The binder, an antibody Fv, covered a mostly helical face of an HPt domain-containing protein from Gammaproteobacteria, where nonpolar side chains lay among charged ones. All structures and outcomes here were predicted, and none was measured.

Target: MMESSEQRIAALFKSYRDDLPVRIHDLESKWEELKRGWNLPCAAEFDIACHNIAGSAPTFDLPEIGEAARVVERDIKALINGEADFNSAKVNEIDVKMHALRNSLKSSLG

Starting heavy and light chains: VH: EVQLVESGGGLVQPGGSLRLSCAASGFTLSDNTMHWVRQAPGKGLEWVGLILVDYGATIYDPKFQDRATISADNSKNTAYLQMNSLRAEDTAVYYCARQEYLAIEYWGQGTLVTVSS VL: DIQMTQSPSSLSASVGDRVTITCRASRDIRNSLNWYQQKPGKAPKVLIYYANRLQEGVPSRFSGSGSGTDYTLTISSLQPEDFATYYCLQHRGGLWTFGQGTKVEIK

The predicted pose of the binder on its target:
């Protein structure tokens, strides 16, 4: 039996949404590693992970998750580029944004 | 600087195939969503499909689903569009484009495919 | 599939005129709509995204409005460089669909 376009898209949307909690958990784990010690390799991986969620989530009708990831991405890029300093104030700002990302997952998939 | 360069256009006979390349520079293809859009001469824009390269996942307009394949080669930072069973109405300029957030924002210059006997 | 009906198909206007172009979707697209400008021989350029957000670098005479199924692009004071074809593009639900386009001609 051939699968319709609608069935293929629905399956892809389900797969993406099922993967998001793991992807956000992995992102949170990288953030905790960075809080223990700033380093550019881990920061670059974190940045790429944020970028991927920010770019893909809107495609799957999750623009709030996309925006929350984009907000975090901007902060980490500023740190990587030397446009901001990695200090306790910046850590607190990013923590708030990471919590907002987690909350957007709960409210969007909920 | 983000750049996208399409290639592989030209004259194709009806019933033939096209395989277009989209060479990306200034960004990593695998981190992005890439689109293919076409425009027949004197006509409007028509979306063909997309690839979420990090997933290897694709979505196509249903009219192309059975004969189009979008793929990527991360080692060459290049996306591809393969279309089979070409007809005269497939004559168009084909664009590749990168999505930024909510919009298709970065476009190549396009490559012309002409389907004619 | 979501059908997009864009109107008018063409229009003529004078420099300084207010121009409006509309797109109607066959069902609610929740502001998942962008507006593009295309000049002959060039790739399209995004003007407005998410219904009403002005793209960086786009003149403020361009604005977007609407919600649900009905969306409008407005050019508040038409300039000679605004001669172009305009497209809406909806992207709700995974499929991306262009309107048919509106050719704007300067008198």
């Amino acid at each position: 039996m051939m699968e319709s376009s609608e069935q293929r898209i629905a399956a892809l949307f389900k797969s993406y949404r099922d993967d998001l909690p793991v992807r956000i958990h992995d992102l949170e784990s990288k953030w905790e590693e960075l809080k223990r010690g700033w380093n550019l390799p881990c920061a670059a991986e974190f940045d790429i992970a944020c970028h991927n969620i920010a770019g893909s989530a809107p495609t799957f009708d999750l623009p709030e998750i996309g925006e929350a990831a984009r907000v975090v991405e901007r902060d980490i890029k500023a740190l990587i580029n030397g446009e901001a300093d990695f200090n306790s104030a910046k850590v607190n700002e990013i923590d708030v944004k990471m919590h907002a990302l987690r909350n957007s997952l709960k409210s969007s998939l909920g | 600087e983000v750049q996208l360069v399409e290639s592989g256009g030209g004259l194709v006979q009806p019933g033939g195939s096209l395989r277009l390349s989209c060479a990306a520079s200034g960004f990593t293809l695998s981190d992005n969503t890439m689109h293919w859009v076409r425009q027949a001469p004197g006509k409007g824009l028509e979306w063909v499909g997309l690839i979420l390269v990090d997933y290897g996942a694709t979505i196509y307009d249903p009219k192309f689903q059975d004969r189009a394949t979008i793929s990527a080669d991360n080692s060459k930072n290049t996306a591809y569009l393969q279309m089979n069973s070409l007809r005269a109405e497939d004559t168009a300029v084909y664009y590749c484009a990168r999505q930024e957030y909510l919009a298709i924002e970065y476009w190549g210059q396009g490559t012309l495919v002409t389907v004619s006997s | 599939d979501i059908q997009m009906t864009q109107s008018p198909s063409s229009l003529s206007a004078s420099v300084g005129d207010r121009v409006t172009i509309t797109c109607r979707a066959s069902r609610d697209i929740r502001n998942s709509l962008n507006w593009y400008q295309q000049k002959p021989g060039k790739a399209p350029k995004v003007l407005i995204y998410y219904a009403n957000r002005l793209q960086e670098g786009v003149p403020s005479r361009f604005s977007g409005s609407g919600s649900g199924t009905d969306y409008t692009l407005t050019i508040s004071s038409l300039q000679p460089e605004d001669f172009a074809t305009y497209y809406c593009l909806q992207h709700r639900g995974g499929l991306w669909t262009f309107g048919q386009g509106t050719k704007v001609e300067i008198k």

Numbering runs sequentially along each chain. Binder residues are labelled heavy or light, and unlabelled ones are the target's. Each step modified the parent, the best design up to then.

## Step 1: heavy 52 and 55, light 93

The substitutions were L to M at heavy 52, Y to Q at heavy 55 and G to Q at light 93. The leucine had rested on S56 and F60, the tyrosine on Y16, and the glycine backbone had hydrogen-bonded to D61. The variant scored far below the parent. Methionine kept only F60, and both glutamines merely grazed the target, so lost packing and the missing backbone bond could each have contributed.

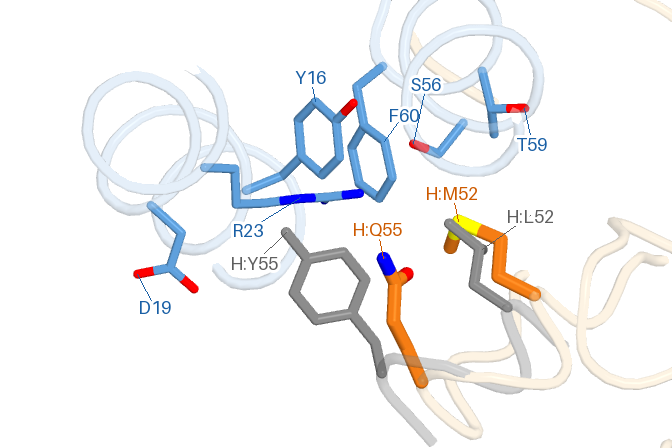
Heavy Y to Q at 55 and L to M at 52 near Y16, S56 and F60, with old side chains gray, new ones orange and target residues blue. In every panel, a dashed line is a polar contact in that particular model; a bond that most other predictions lack is treated as absent in the text.

## Step 2: heavy 101

Y to F at heavy 101, in CDR-H3, altered a ring that lay against P58, E67 and R70 and hydrogen-bonded to E67. This scored above the parent and was kept. Phenylalanine gave up the bond but retained the packing and added G66, suggesting that the ring mattered more than its hydroxyl.

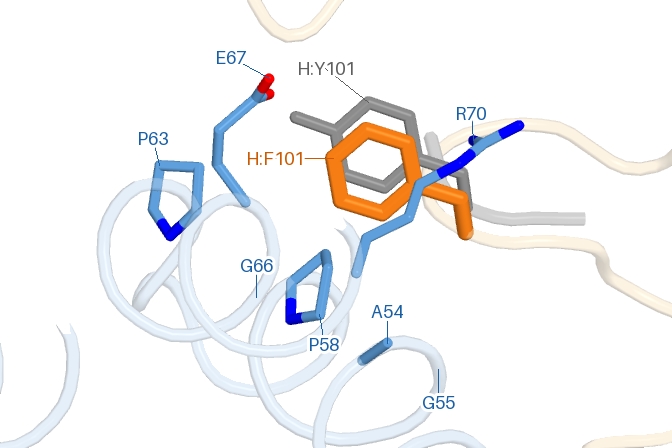
Heavy Y to F at 101 beside P58, G66, E67 and R70.

## Step 3: light 96

W to R at light 96 replaced a residue with no consistent target contact. The design scored level with the parent, which stayed. Arginine only brushed T59, apparently too little to matter.

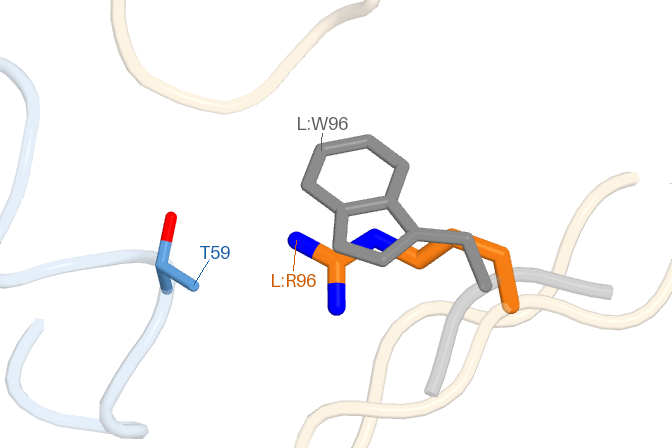
Light W to R at 96 near T59.

## Step 4: heavy 31 and 54

D to N at heavy 31 came with D to E at heavy 54. In the parent, the first had skimmed I48, H51 and N52, and the second only N52. Scoring above the parent, the pair was carried forward. Asparagine packed against and hydrogen-bonded to N52, while glutamate formed a salt bridge with R23. Its extra reach may have steadied a bridge that aspartate had made in the starting model, though neither substitution was tested alone.

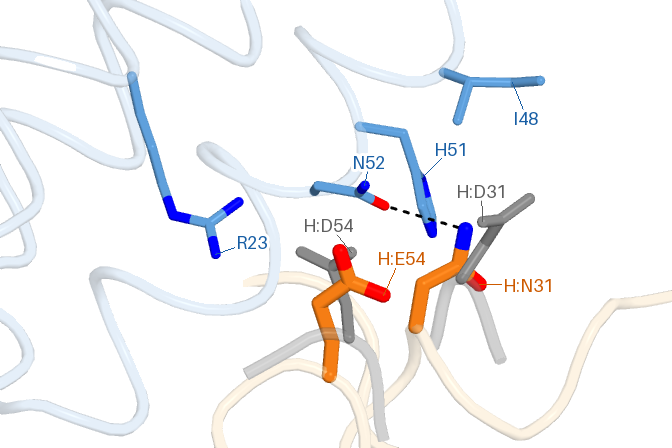
Heavy D to N at 31 and D to E at 54 with R23, H51 and N52.

## Step 5: heavy 58

T to E at heavy 58 changed a residue whose backbone hydrogen-bonded to R8. It scored about even with the parent and was dropped. The bond persisted, presumably because it did not depend on the side chain.

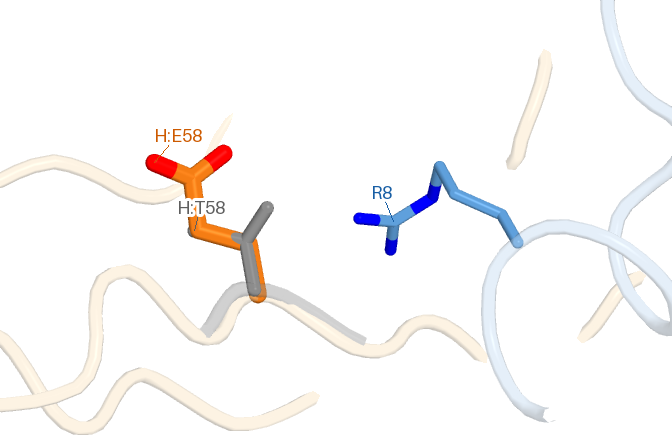
Heavy T to E at 58 beside R8.

## Step 6: heavy 101

F to A at heavy 101 removed the ring covering P58, G66, E67 and R70. The result scored far below the parent. Alanine touched only R70, and heavy T33 lost its hydrogen bond to T59. The ring probably both filled this patch and steadied the surrounding interface.

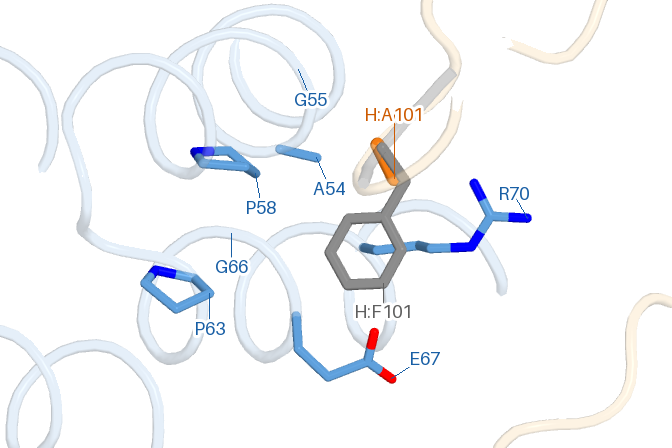
Heavy F to A at 101 with P58, G66, E67 and R70.

## Step 7: heavy 31 and 55, light 32

This step combined N to D at heavy 31, Y to R at heavy 55 and S to K at light 32. Asparagine had bonded to N52, tyrosine had contacted Y16, R23, S56 and F60, and serine had grazed D61. Together they scored far below the parent. Arginine gained a salt bridge to D19 but sat near the like-charged R23. Lysine paired with D61 while light R92 lost that partner, and aspartate no longer held N52. The new bridges apparently failed to repay these costs.

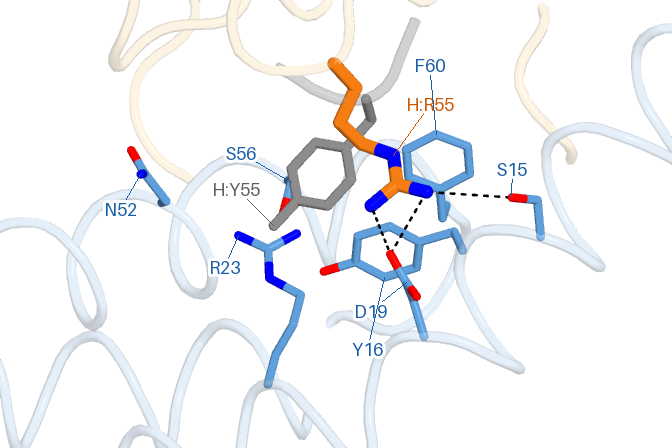
Heavy Y to R at 55 among Y16, D19, R23 and F60.

## Step 8: heavy 57, light 50 and 95

A to R at heavy 57, Y to G at light 50 and L to H at light 95 replaced residues touching, respectively, L12 and F60, P63, and I9. This design scored well below the parent, by a large margin. Histidine kept I9 and bonded to S5, but arginine lost F60 and glycine lost P63. Reduced nonpolar contact was a plausible cause.

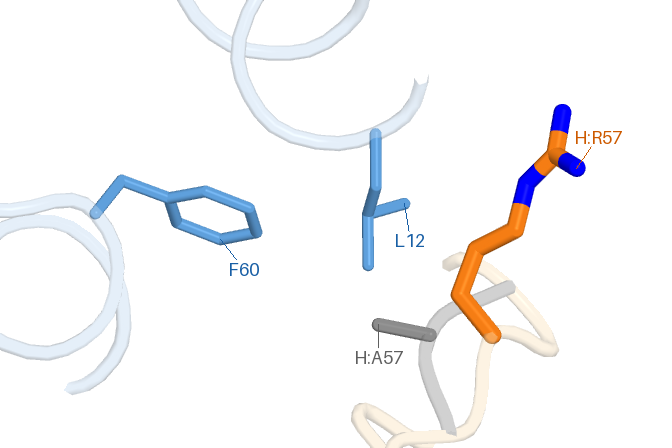
Heavy A to R at 57 near L12 and F60.

## Step 9: heavy 56

G to D at heavy 56 added a side chain where glycine had just brushed L12. It scored on a par with the parent and was not retained. Aspartate was equally peripheral, which probably explained the tolerance.

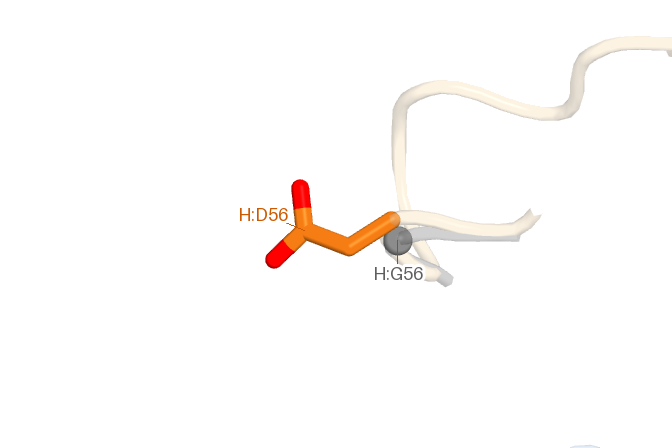
Heavy G to D at 56, with no target residue near enough to draw.

## Step 10: heavy 59 and 101, light 53

The substitutions were I to Q at heavy 59, F to L at heavy 101 and R to H at light 53. Isoleucine had rested on I9 and L12, the ring on the P58 patch, and arginine had formed a salt bridge with E67. The combination scored far below the parent. Its placement on the target was unreliable, so new contacts could not be read; disturbing several anchors at once may have been too much.

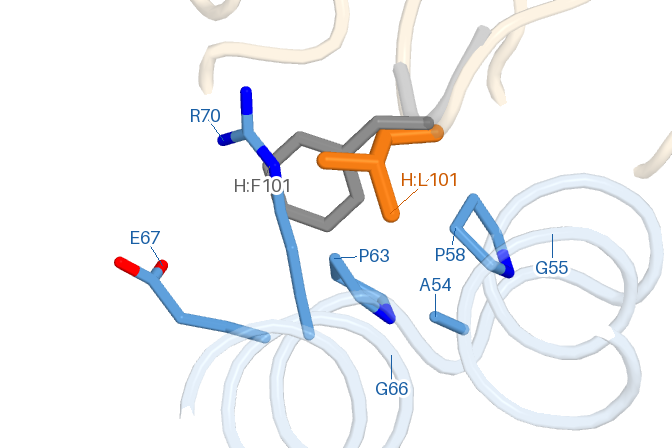
Heavy F to L at 101 near P58 and R70, overlaid on the parent's pose.

## Step 11: heavy 50

L to Y at heavy 50 enlarged a residue lying against T59. On its own, this scored far below the parent. Tyrosine still touched T59, but the heavy T33 bond to T59 vanished, as did heavy Y55's contact with F60 and heavy L102's with P63. The bulkier ring likely displaced its neighbours.

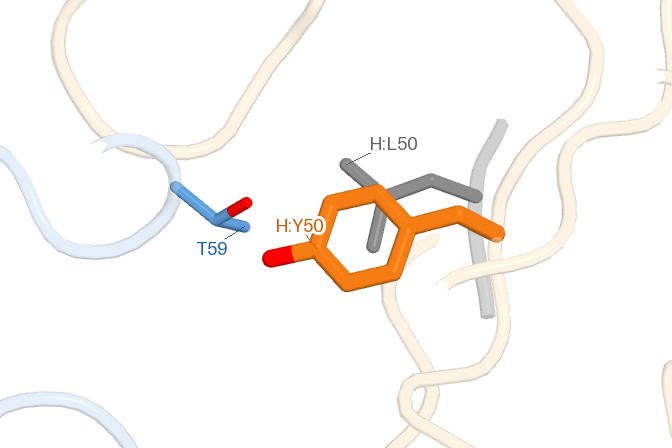
Heavy L to Y at 50 against T59.

## Step 12: heavy 33 and 55, light 30

T to I at heavy 33 and Y to L at heavy 55 accompanied R to S at light 30. Threonine had hydrogen-bonded to T59, tyrosine had touched Y16, S56 and F60 and bonded to R23, and arginine had no lasting contact. The trio scored above the parent and replaced it. Isoleucine settled on G55, leucine kept Y16 and F60, and serine stayed clear of the target. Nonpolar fit may have outweighed the lost hydrogen bonds, but the credit could not be divided.

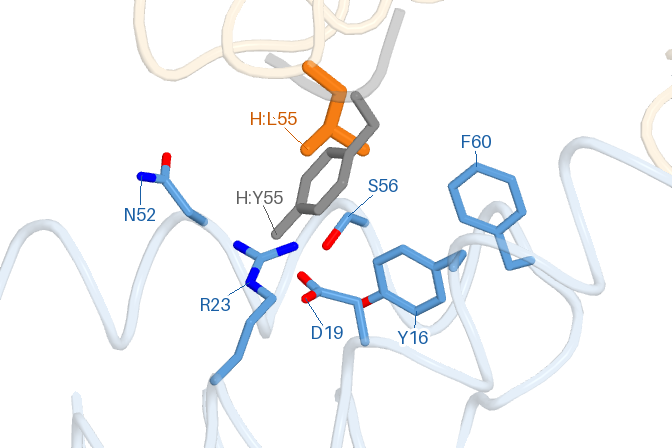
Heavy Y to L at 55 beside Y16, R23 and F60.

## Step 13: heavy 52 and 101

L to E at heavy 52 and F to T at heavy 101 replaced the residues covering S56, T59 and F60 and the P58 patch. The pair scored far below the parent, with no dependable model of the complex. Polar groups probably suited these packing sites poorly.

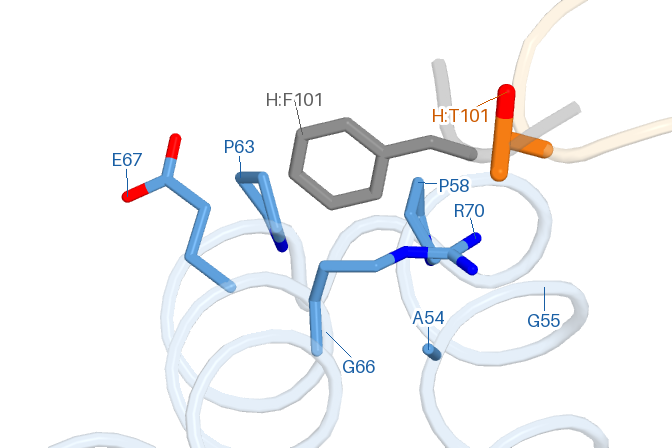
Heavy F to T at 101 with P58, G66, E67 and R70.

## Step 14: heavy 28 and 105, light 32

T to A at heavy 28, E to A at heavy 105 and S to L at light 32 all changed residues without persistent target contacts. The variant scored below the parent. Leucine grazed D61, and light R92 lost its salt bridge there, as in step 7, hinting that a larger residue at light 32 interfered.

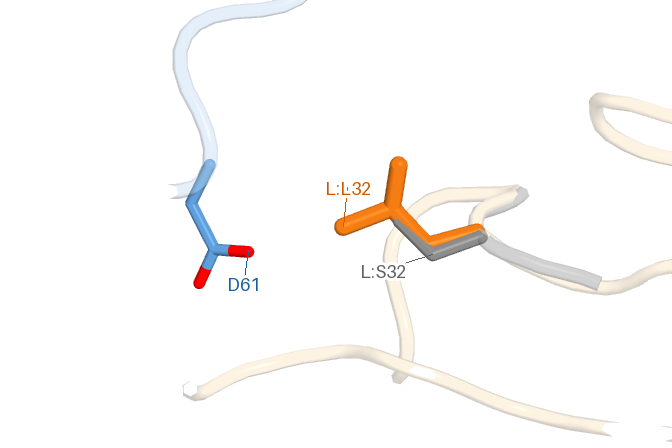
Light S to L at 32 near D61.

## Step 15: heavy 33 and 50, light 50

I to L at heavy 33, L to N at heavy 50 and Y to T at light 50 altered residues that had, respectively, rested on G55, skimmed T59 and covered P63. They scored far below the parent. The pose was too uncertain for contacts to explain why.

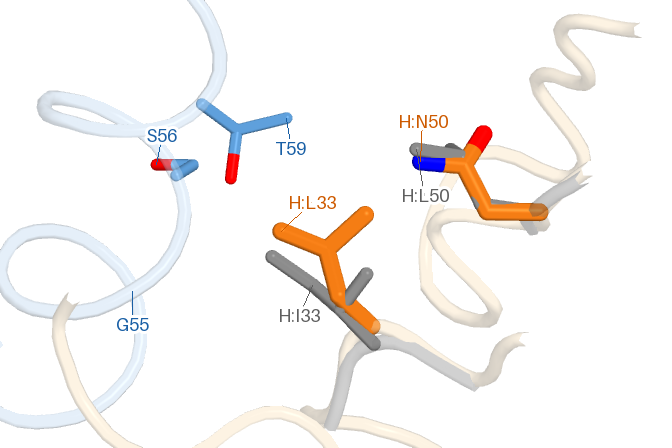
Heavy I to L at 33 and L to N at 50 near G55, S56 and T59, overlaid on the parent's pose.

## Step 16: heavy 31 and 101

N to D at heavy 31, which had bonded to H51 and N52, was paired with F to L at heavy 101, on the P58 patch. This scored far below the parent. Aspartate kept just the backbone bond to H51, and leucine reached only R70, much as alanine had. Either loss could have contributed.

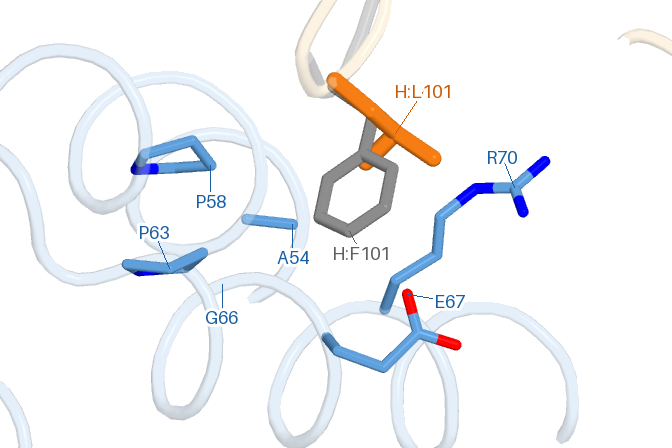
Heavy F to L at 101 with P58, G66, E67 and R70.

## What the predictions favor

The best design came from step 12, carrying the substitutions of steps 2, 4 and 12. It scored far above the start, with a confidently predicted interface.

Final sequences: VH: EVQLVESGGGLVQPGGSLRLSCAASGFTLSNNIMHWVRQAPGKGLEWVGLILVELGATIYDPKFQDRATISADNSKNTAYLQMNSLRAEDTAVYYCARQEFLAIEYWGQGTLVTVSS VL: DIQMTQSPSSLSASVGDRVTITCRASRDISNSLNWYQQKPGKAPKVLIYYANRLQEGVPSRFSGSGSGTDYTLTISSLQPEDFATYYCLQHRGGLWTFGQGTKVEIK

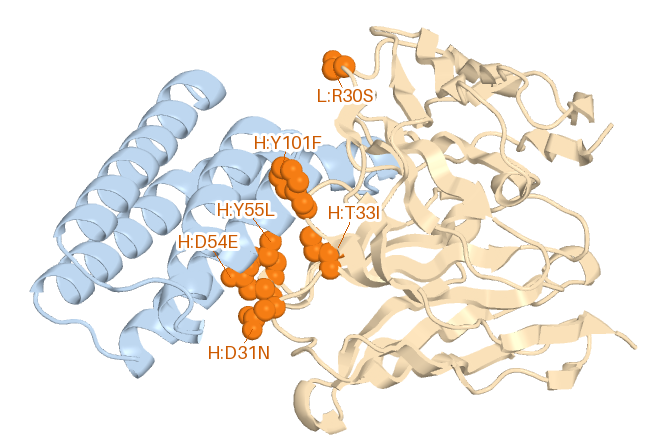
The final complex, with the target pale blue, the binder pale orange and side chains that differ from the start as orange spheres.

The clearest preference was for an aromatic ring at heavy 101, ideally phenylalanine, over P58, G66, E67 and R70. Evidence from combined substitutions also favored nonpolar residues at heavy 33, 52, 55, 57 and 59, covering G55, F60, Y16, L12 and I9, and tyrosine at light 50 on P63.

Around that packing, the best model placed heavy N31 on H51 and N52, heavy Q99 on T59, and salt bridges from heavy E54 to R23, light R53 to E67 and light R92 to D61.

The predictions argued against shrinking heavy 101 or putting tyrosine at heavy 50. More tentatively, they disfavored polar or charged residues at heavy 52 and 55, and larger side chains at light 32.